Designing an antibody against a HicA family toxin

An antibody at this site must accommodate acidic and basic side chains, exposed backbone and small nonpolar patches, spread across helices, strands and loops. The target is a HicA family toxin from a type II toxin-antitoxin system of the Patescibacteria group. All structures and outcomes here are computed predictions, not laboratory measurements.

Target sequence: MGGYFRNWQDKNIIKFLEENNFTHISTHGDDCIYYNKELNTTVKVTSPQKSTPVRTMLNIVRCSGISRKEWLKFRNKGFKQS

Starting antibody variable domains: VH: QVQLQESGPGLVKPSETLSLTCTVSGGSISSSGYFWGWIRQPPGKGLEWIGSITYRGRTQYNPSLKSRVTISVDTSKNQFSLKMNSMTAADTAVYYCARIYVRASFDGYLPPSRYIDYWGQGTLVTVSS VL: QSALTQPPSVSGAPGQRVAISCTGSSASIGEYNSVHWYQQLPRTAPKLLIYGNSNRPSGVPDRFSGSQSGTSASLVITGLQPEDEADYFCQSSEAFSHSLVFGTGTKVTVL

Predicted structure:
């Protein structure tokens, strides 16, 4: 089911990154750069973007250094982390 | 120069819990961009990653071992630890602690590379009645 | 089972060239996964030999080289020396779990 990474909005991605200690470090056009110091990982998020292409979403997941399982747990909780 | 040293019992009875500690010297466990890992090697066999932890307590585990493994960190003692429950003869191995460097890619396209730049000396753990 | 596949053994005479293959899947070796190599001398801990497919740490002789193509990587030893007799392991990270994955190991014998 590749659909687990469909329908991610920029705001969902950014919320997950911030809850996982990523901080915004720069913007170049629509490309917002997020960094996690603990993990030494960098993620590029296009914003605004109401629907992130699945290939782009998979690249974000790989580059984050945070497991696919943790990303999907966040999605399964309705893009909310408590 | 960073050094890692394993400590703990060399003999564990079947069904009991292995507890090992790795002491880091010559550097800080609280350093960004590192995972602190446990790897094992059964005698005459290959290497198996058990799991890793960051200084903030983020863990990653080998899925085949996850149900019985806990890794923890104590930054005040510059140490991290392994607990492995329900030990069997198949768990007899040399256990290594390791520093795993996360080599950055800053372009946001490629994930960082992860490799071990320092290994401990290893400690043999035998599971026997 | 996600272990990287290596030949169990290779051998060569002193001065010769040996190559060790390391084969994975698209999830373990590829565009998003570099390969690292460790040398394990008898009864010692492994030591980093090659990182990022082809980079040598300080102190590693230039007769050791690495490369990666497709879902495979290779470690080459030229000018084989008796002290190169050891076990060699490749390692990568799985793309989505970030699990460390080791190769099955190759024993190099110097004839």
């Amino acid at each position: 089911m590749g659909g687990y990474f469909r329908n991610w909005q920029d705001k969902n991605i950014i919320k997950f990154l911030e809850e996982n200690n990523f901080t915004h470090i720069s913007t170049h056009g629509d490309d917002c750069i997020y960094y996690n110091k603990e993990l030494n990982t960098t993620v590029k998020v296009t914003s605004p973007q109401k629907s992130t292409p699945v290939r782009t979403m998979l690249n974000i997941v790989r580059c984050s250094g945070i497991s696919r399982k943790e990303w999907l747990k966040f999605r399964n909780k309705g893009f909310k982390q408590s | 120069q960073v050094q890692l040293q394993e400590s703990g019992p060399g003999l564990v009875k079947p069904s009991e819990t292995l507890s090992l500690t790795c002491t880091v010297s010559g550097g800080s466990i609280s350093s960004s961009g590192y995972f602190w890992g446990w790897i094992r090697q059964p005698p005459g066999k290959g290497l198996e990653w058990i799991g890793s932890i960051t200084y903030r307590g983020r863990t990653q585990y080998n899925p085949s071992l996850k149900s019985r493994v806990t890794i923890s960190v104590d930054t005040s003692k510059n140490q991290f630890s392994l607990k492995m429950n329900s030990m069997t003869a198949a768990d007899t191995a040399v256990y290594y602690c390791a520093r795993i460097y996360v080599r950055a890619s800053f372009d946001g396209y490629l994930p960082p590379s992860r490799y071990i730049d320092y290994w401990g000396q290893g400690t043999l753990v035998t599971v026997s009645s | 089972q996600s272990a990287l596949t290596q030949p169990p053994s290779v051998s060569g005479a002193p001065g010769q060239r040996v190559a060790i293959s390391c084969t994975g899947s698209s999830a373990s070796i590829g565009e998003y996964n570099s390969v690292h190599w460790y040398q394990q001398l008898p009864r010692t801990a492994p030591k980093l030999l090659i990182y990022g497919n082809s980079n040598r740490p300080s102190g590693v002789p230039d007769r050791f080289s690495g490369s990666q193509s497709g879902t495979s990587a290779s470690l080459v030893i030229t000018g084989l020396q008796p002290e190169d007799e050891a076990d060699y392991f490749c390692q990568s990270s799985e793309a989505f779990s970030h699990s460390l994955v080791f190769g099955t190991g190759t024993k190099v014998t110097v004839l």

Numbering is sequential along each chain. Heavy-chain and light-chain residues belong to the antibody, and each variant is made from, and compared with, the running best.

What happens with phenylalanine in place of heavy-chain Gly108, a CDR-H3 residue whose backbone hydrogen-bonds to target Asn59? The variant ranks better and becomes the running best. The hydrogen bond is lost, but the ring lies against target Ile33, Thr42, Val43 and Lys44, probably burying strand surface that glycine cannot cover.

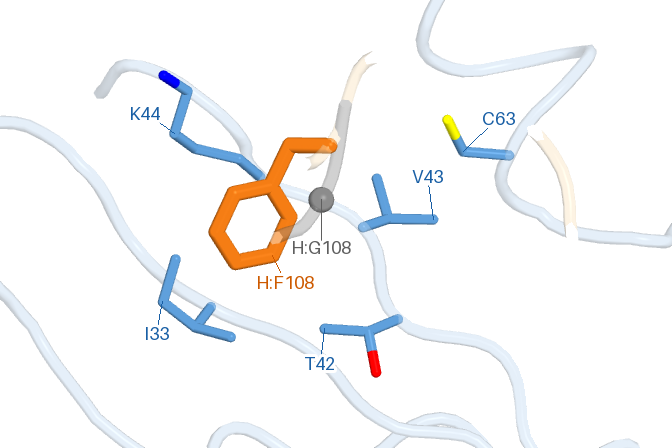
Phenylalanine (orange) in place of heavy-chain Gly108 (gray), with target Ile33, Thr42, Val43, Lys44 and Cys63 in blue. Dashes in these pictures mark polar contacts in a single prediction; the description keeps to bonds found in a majority of the models.

What about aspartate in place of light-chain Tyr32, which rests against and hydrogen-bonds to target Arg62, plus tyrosine in place of light-chain His98, which touches target Gly65? The pair ranks far worse. Light-chain Tyr98 hydrogen-bonds to the backbone of target Val61, Arg62 and Gly65, but light-chain Asp32 holds no lasting contact. Losing the CDR-L1 ring may outweigh the gains, though the substitutions cannot be judged separately.

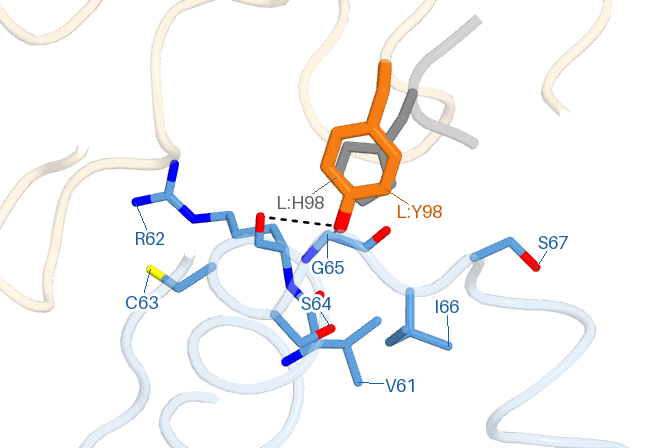
Tyrosine in place of light-chain His98, with target Val61 through Ser67.

How does the design fare with alanine in place of heavy-chain Ser32, beside target Lys37, and glycine in place of heavy-chain Val102, which touches target Leu39 and hydrogen-bonds through its backbone to Asn40? It comes out behind in the prediction. Alanine keeps its contact, but glycine only grazes its partners, and heavy-chain Phe108 loses most of its packing. A more flexible CDR-H3 may be settling differently.

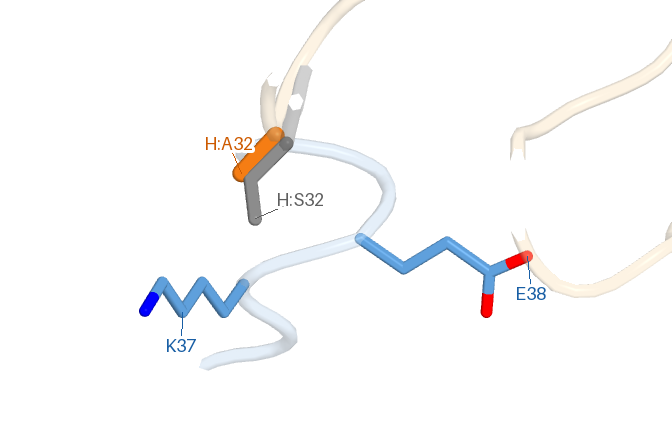
Alanine in place of heavy-chain Ser32, with target Lys37 and Glu38.

What follows from aspartate in place of both heavy-chain Thr54, which hydrogen-bonds to target Glu38, and heavy-chain Tyr109, which skims target Asn59 and Cys63? This is expected to hurt greatly. The antibody cannot be placed reliably, so its new contacts are unknown. Trading a hydrogen bond to target Glu38 for a like charge is one plausible cause.

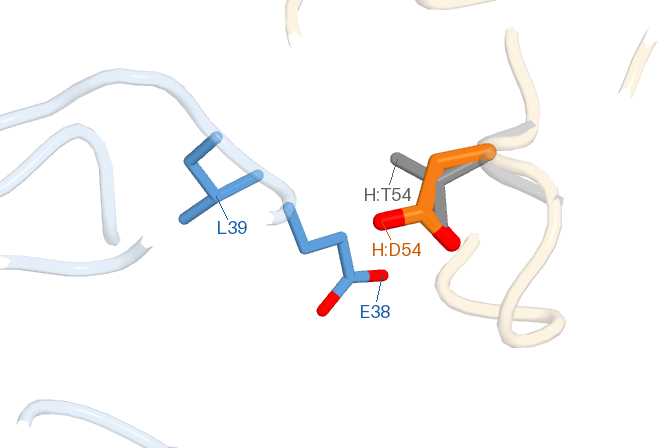
Aspartate in place of heavy-chain Thr54, overlaid on the earlier pose with target Glu38 and Leu39.

What about phenylalanine in place of heavy-chain Leu110, which brushes target Cys63, and tryptophan in place of light-chain Phe96, which nestles among target Leu58, Val61, Arg62 and Arg68? The pair is predicted to be harmless, without displacing the running best. Tryptophan keeps those contacts and adds target Met1, while phenylalanine still only brushes Cys63. Both positions seem to tolerate a larger nonpolar group.

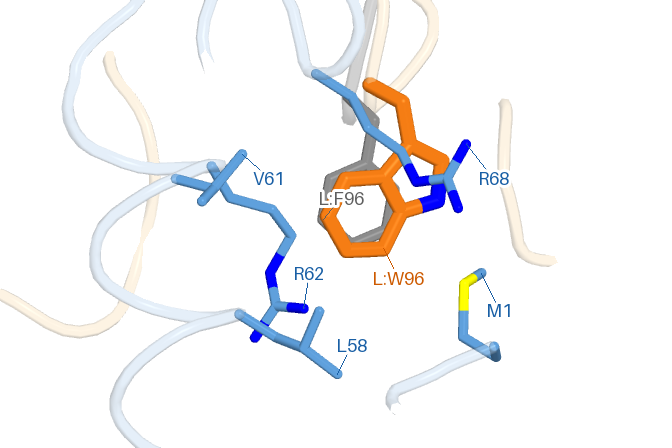
Tryptophan in place of light-chain Phe96, with target Met1, Leu58, Val61, Arg62 and Arg68.

What comes of serine in place of heavy-chain Arg114, which hydrogen-bonds to the backbone of target Gly65, with glutamate in place of light-chain Tyr32, the partner of target Arg62? The variant is predicted to bind far more weakly. No dependable arrangement emerges. Serine is probably too short to reach the backbone, and glutamate lacks a ring, so either could contribute.

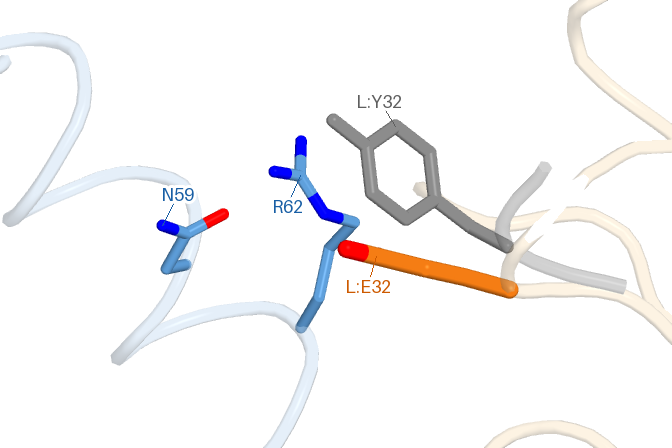
Glutamate in place of light-chain Tyr32, overlaid on the earlier pose with target Asn59 and Arg62.

How does lysine do in place of heavy-chain Phe108, which covers target Ile33 and Thr42 through Lys44? It ranks far worse. Lysine finds no stable partner, probably because its charge suits neither the nonpolar surface nor target Lys44.

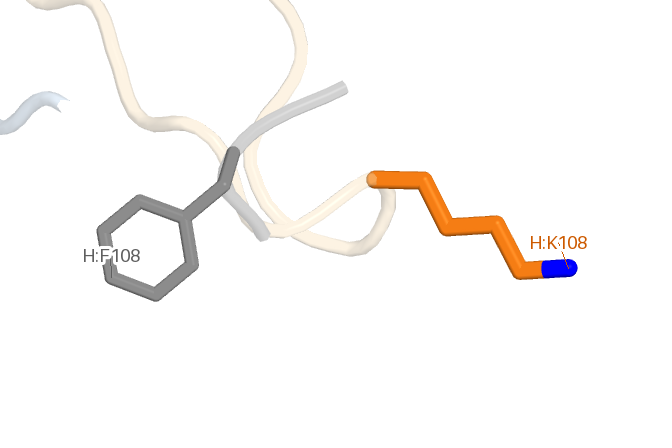
Lysine in place of heavy-chain Phe108, with the earlier antibody overlaid on the new pose and no target residues drawn.

What does isoleucine do in place of heavy-chain Thr54, the CDR-H2 hydrogen-bond partner of target Glu38? It is predicted to be very harmful. Isoleucine touches target Leu39 instead, and the hydrogen bond disappears. Since isoleucine and aspartate both lack threonine's hydroxyl, that group probably matters.

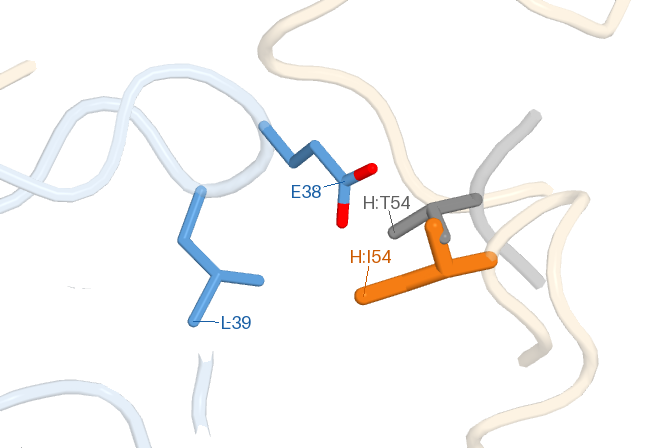
Isoleucine in place of heavy-chain Thr54, with target Glu38 and Leu39.

And threonine in place of heavy-chain Tyr55, which leans on target Glu38? This ranks worse. Threonine makes no persistent contact, and the backbone hydrogen bond between heavy-chain Gly33 and target Glu38 also goes. The ring may help seat this target loop.

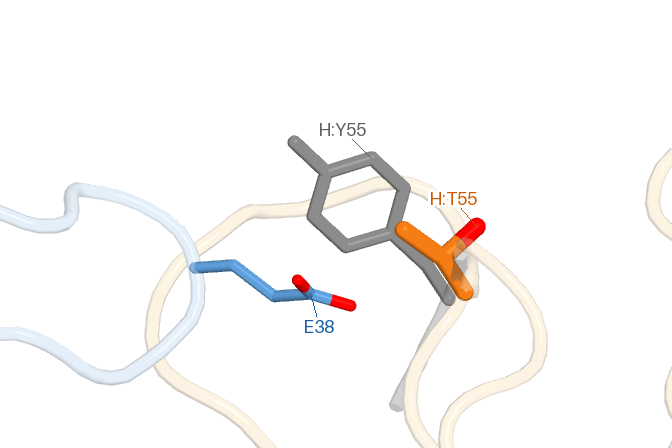
Threonine in place of heavy-chain Tyr55, with target Glu38.

What results from valine in place of heavy-chain Gly33 and glutamate in place of heavy-chain Tyr55, both partners of target Glu38? The variant comes out far behind in the prediction. Its placement is uncertain, but valine might crowd the backbone pairing, while glutamate removes the ring and could repel target Glu38.

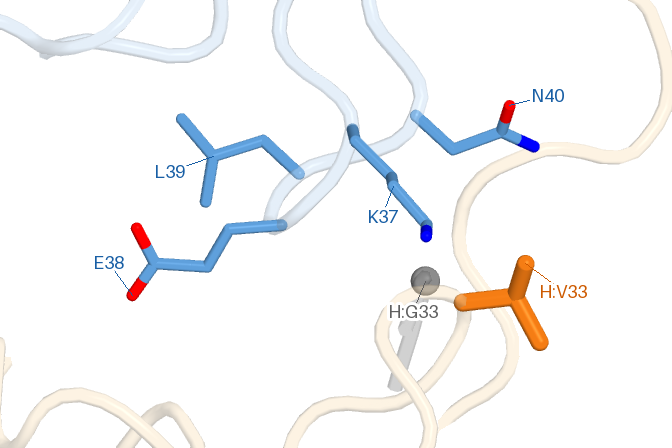
Valine in place of heavy-chain Gly33, overlaid on the earlier pose with target Lys37 through Asn40.

What about glycine in place of heavy-chain Ser32, which touches target Lys37, and aspartate in place of light-chain Glu94, which has no regular target partner? The pair is predicted to be helpful, and both substitutions enter the running best. Glycine only skims target Lys37 and Glu38, but neighboring heavy-chain Gly33 gains a backbone hydrogen bond with Lys37. Aspartate also lacks a regular partner. Glycine may let CDR-H1 fit more closely, although neither substitution is tested alone.

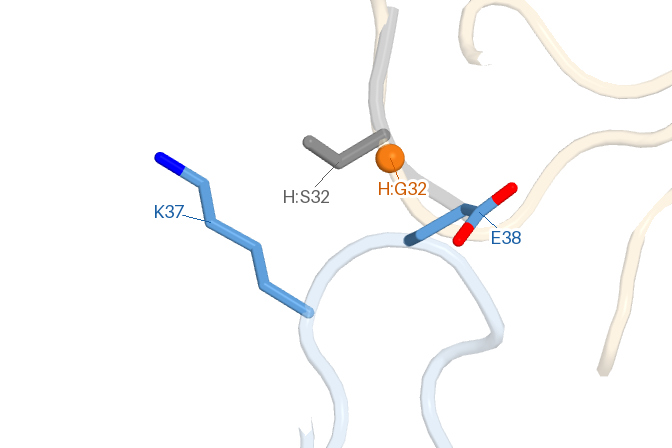
Glycine in place of heavy-chain Ser32, with target Lys37 and Glu38.

What happens with aspartate in place of heavy-chain Tyr109, lightly touching target Lys44, Asn59 and Cys63, and histidine in place of light-chain Tyr32, against target Arg62? The variant is predicted to bind more weakly. Aspartate hydrogen-bonds to target Asn59 and histidine preserves the interactions with Arg62, so the contacts do not explain the decline.

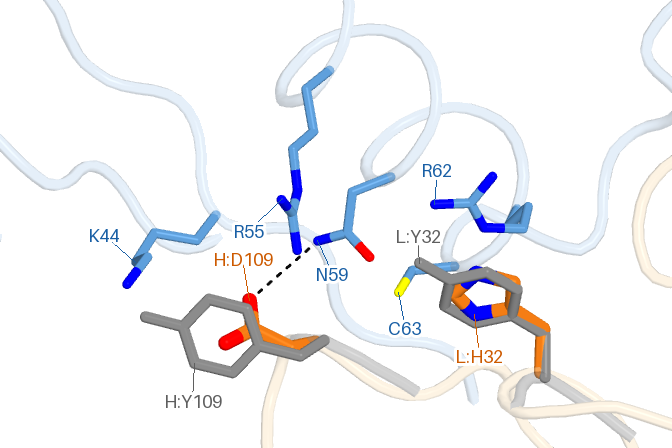
Histidine in place of light-chain Tyr32 and aspartate in place of heavy-chain Tyr109, with target Lys44, Arg55, Asn59, Arg62 and Cys63.

How does arginine fare in place of heavy-chain Ala104, which just reaches target Asn40? It ranks about the same and is not kept. Arginine lies along target Tyr35 and Asn40 and hydrogen-bonds to Thr42, while heavy-chain Phe108 loses target Val43. The cost of ordering a long side chain may cancel the gains.

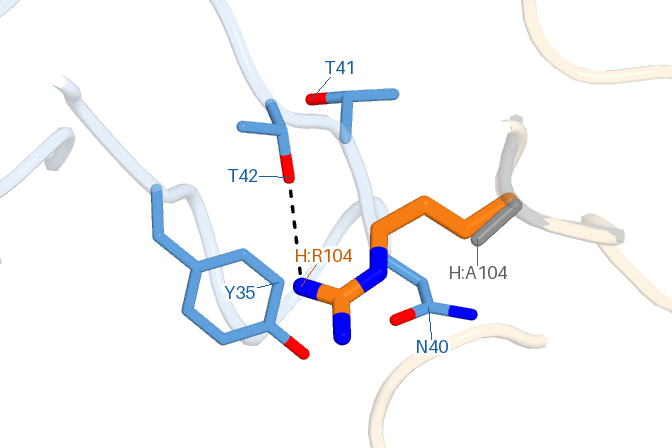
Arginine in place of heavy-chain Ala104, with target Tyr35, Asn40, Thr41 and Thr42.

What does glutamate do in place of light-chain Ser97, a CDR-L3 residue grazing target Ser67? It comes out about level in the prediction, and the running best stands. A salt bridge forms with target Arg68, perhaps only repaying the cost of taking water from the charges.

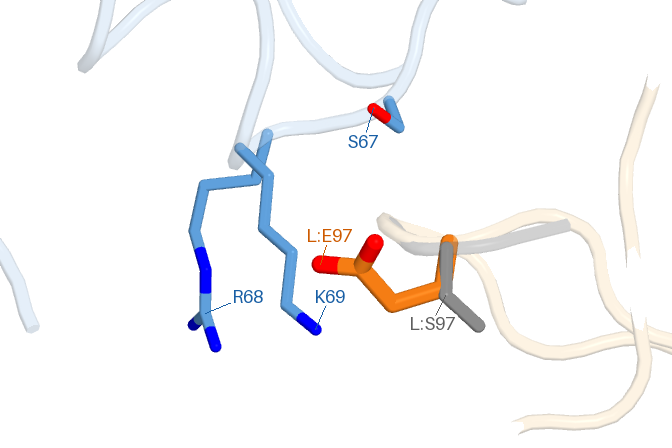
Glutamate in place of light-chain Ser97, with target Ser67, Arg68 and Lys69.

And aspartate in place of heavy-chain Leu110, which makes only glancing contact with target Cys63? This is expected to hurt badly. Aspartate has no lasting contact, and heavy-chain Phe108 leaves target Ile33, Thr42 and Val43 for Asn59. Since phenylalanine is tolerated here, a nonpolar side chain probably supports the shape of CDR-H3.

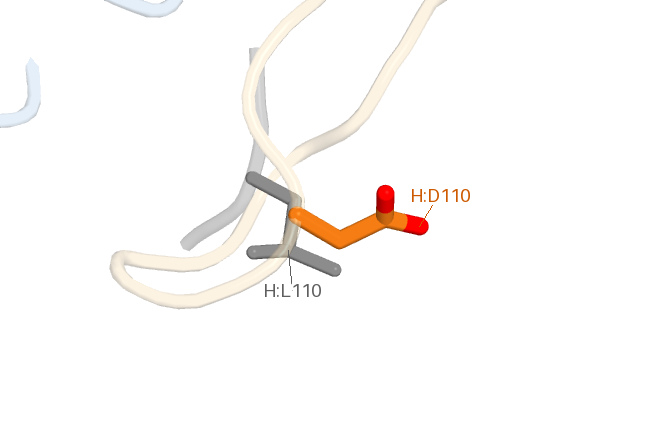
Aspartate in place of heavy-chain Leu110, with no target residues drawn.

What comes of lysine in place of heavy-chain Arg56, salt-bridged to target Glu38, and asparagine in place of light-chain His98, against target Gly65? The pair ranks about the same and is not carried forward. Lysine touches target Glu38 without the bridge, while asparagine adds a hydrogen bond to the backbone of Gly65. Gains and losses may balance.

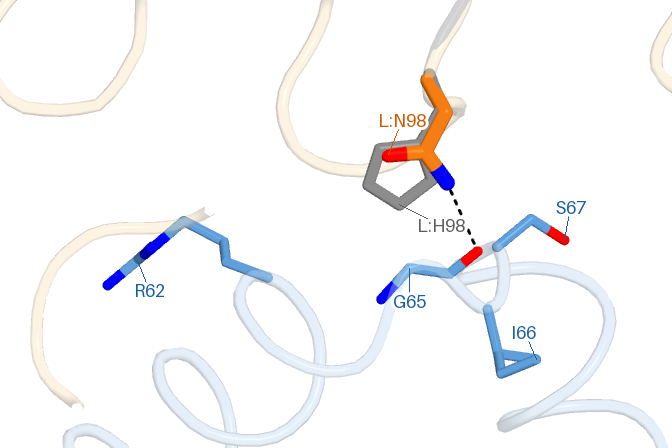
Asparagine in place of light-chain His98, with target Arg62, Gly65, Ile66 and Ser67.

What about tryptophan in place of both light-chain Tyr32 and His98, which meet target Arg62 and Gly65 respectively? The variant ranks far worse. Light-chain Trp32 touches Arg62 without a hydrogen bond, and light-chain Trp98 touches Gly65 and reaches target Thr41, which heavy-chain Pro112 loses. The missing bond, crowding or both may be responsible.

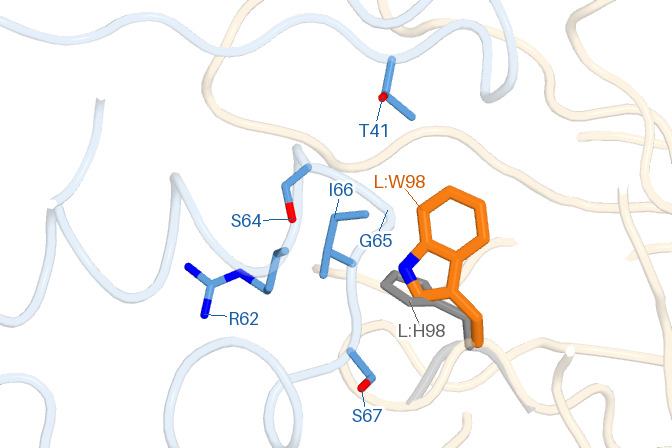
Tryptophan in place of light-chain His98, with target Thr41, Arg62 and Ser64 through Ser67.

The overall best design has phenylalanine in place of heavy-chain Gly108, glycine in place of heavy-chain Ser32 and aspartate in place of light-chain Glu94. It ranks far better than the start, and its interface is predicted with confidence.

Final sequences: VH: QVQLQESGPGLVKPSETLSLTCTVSGGSISSGGYFWGWIRQPPGKGLEWIGSITYRGRTQYNPSLKSRVTISVDTSKNQFSLKMNSMTAADTAVYYCARIYVRASFDFYLPPSRYIDYWGQGTLVTVSS VL: QSALTQPPSVSGAPGQRVAISCTGSSASIGEYNSVHWYQQLPRTAPKLLIYGNSNRPSGVPDRFSGSQSGTSASLVITGLQPEDEADYFCQSSDAFSHSLVFGTGTKVTVL

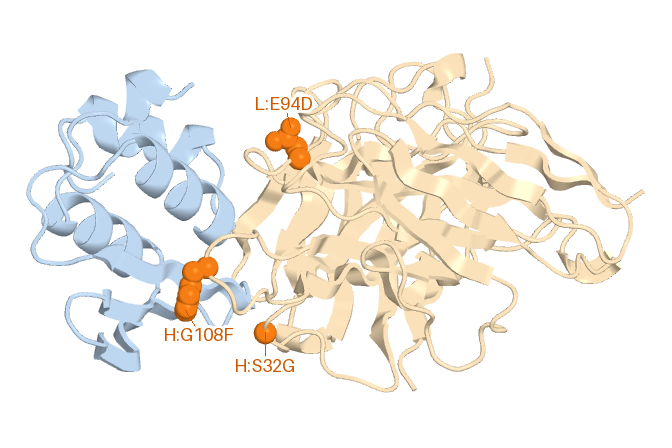
The final complex, with the target pale blue, the antibody pale orange and the substituted side chains as orange spheres.

The predictions favor an aromatic ring at heavy-chain position 108 over target Ile33 and Thr42 through Lys44, backed by a nonpolar residue at heavy-chain position 110. Around target Lys37 through Asn40, they favor the hydroxyl of heavy-chain Thr54 and the ring of heavy-chain Tyr55. On evidence from paired substitutions, they also favor glycine at heavy-chain positions 32 and 33 and keeping heavy-chain Val102.

Around target Arg62 and Gly65, paired substitutions likewise point to light-chain Tyr32, an aromatic at light-chain position 96, a modest polar residue at light-chain position 98, and heavy-chain Arg114. The predictions discourage lysine at heavy-chain position 108, aspartate at heavy-chain position 110 and, less certainly, acids beside target Glu38 or large rings at light-chain position 98. An added hydrogen bond or salt bridge does not by itself promise tighter predicted binding.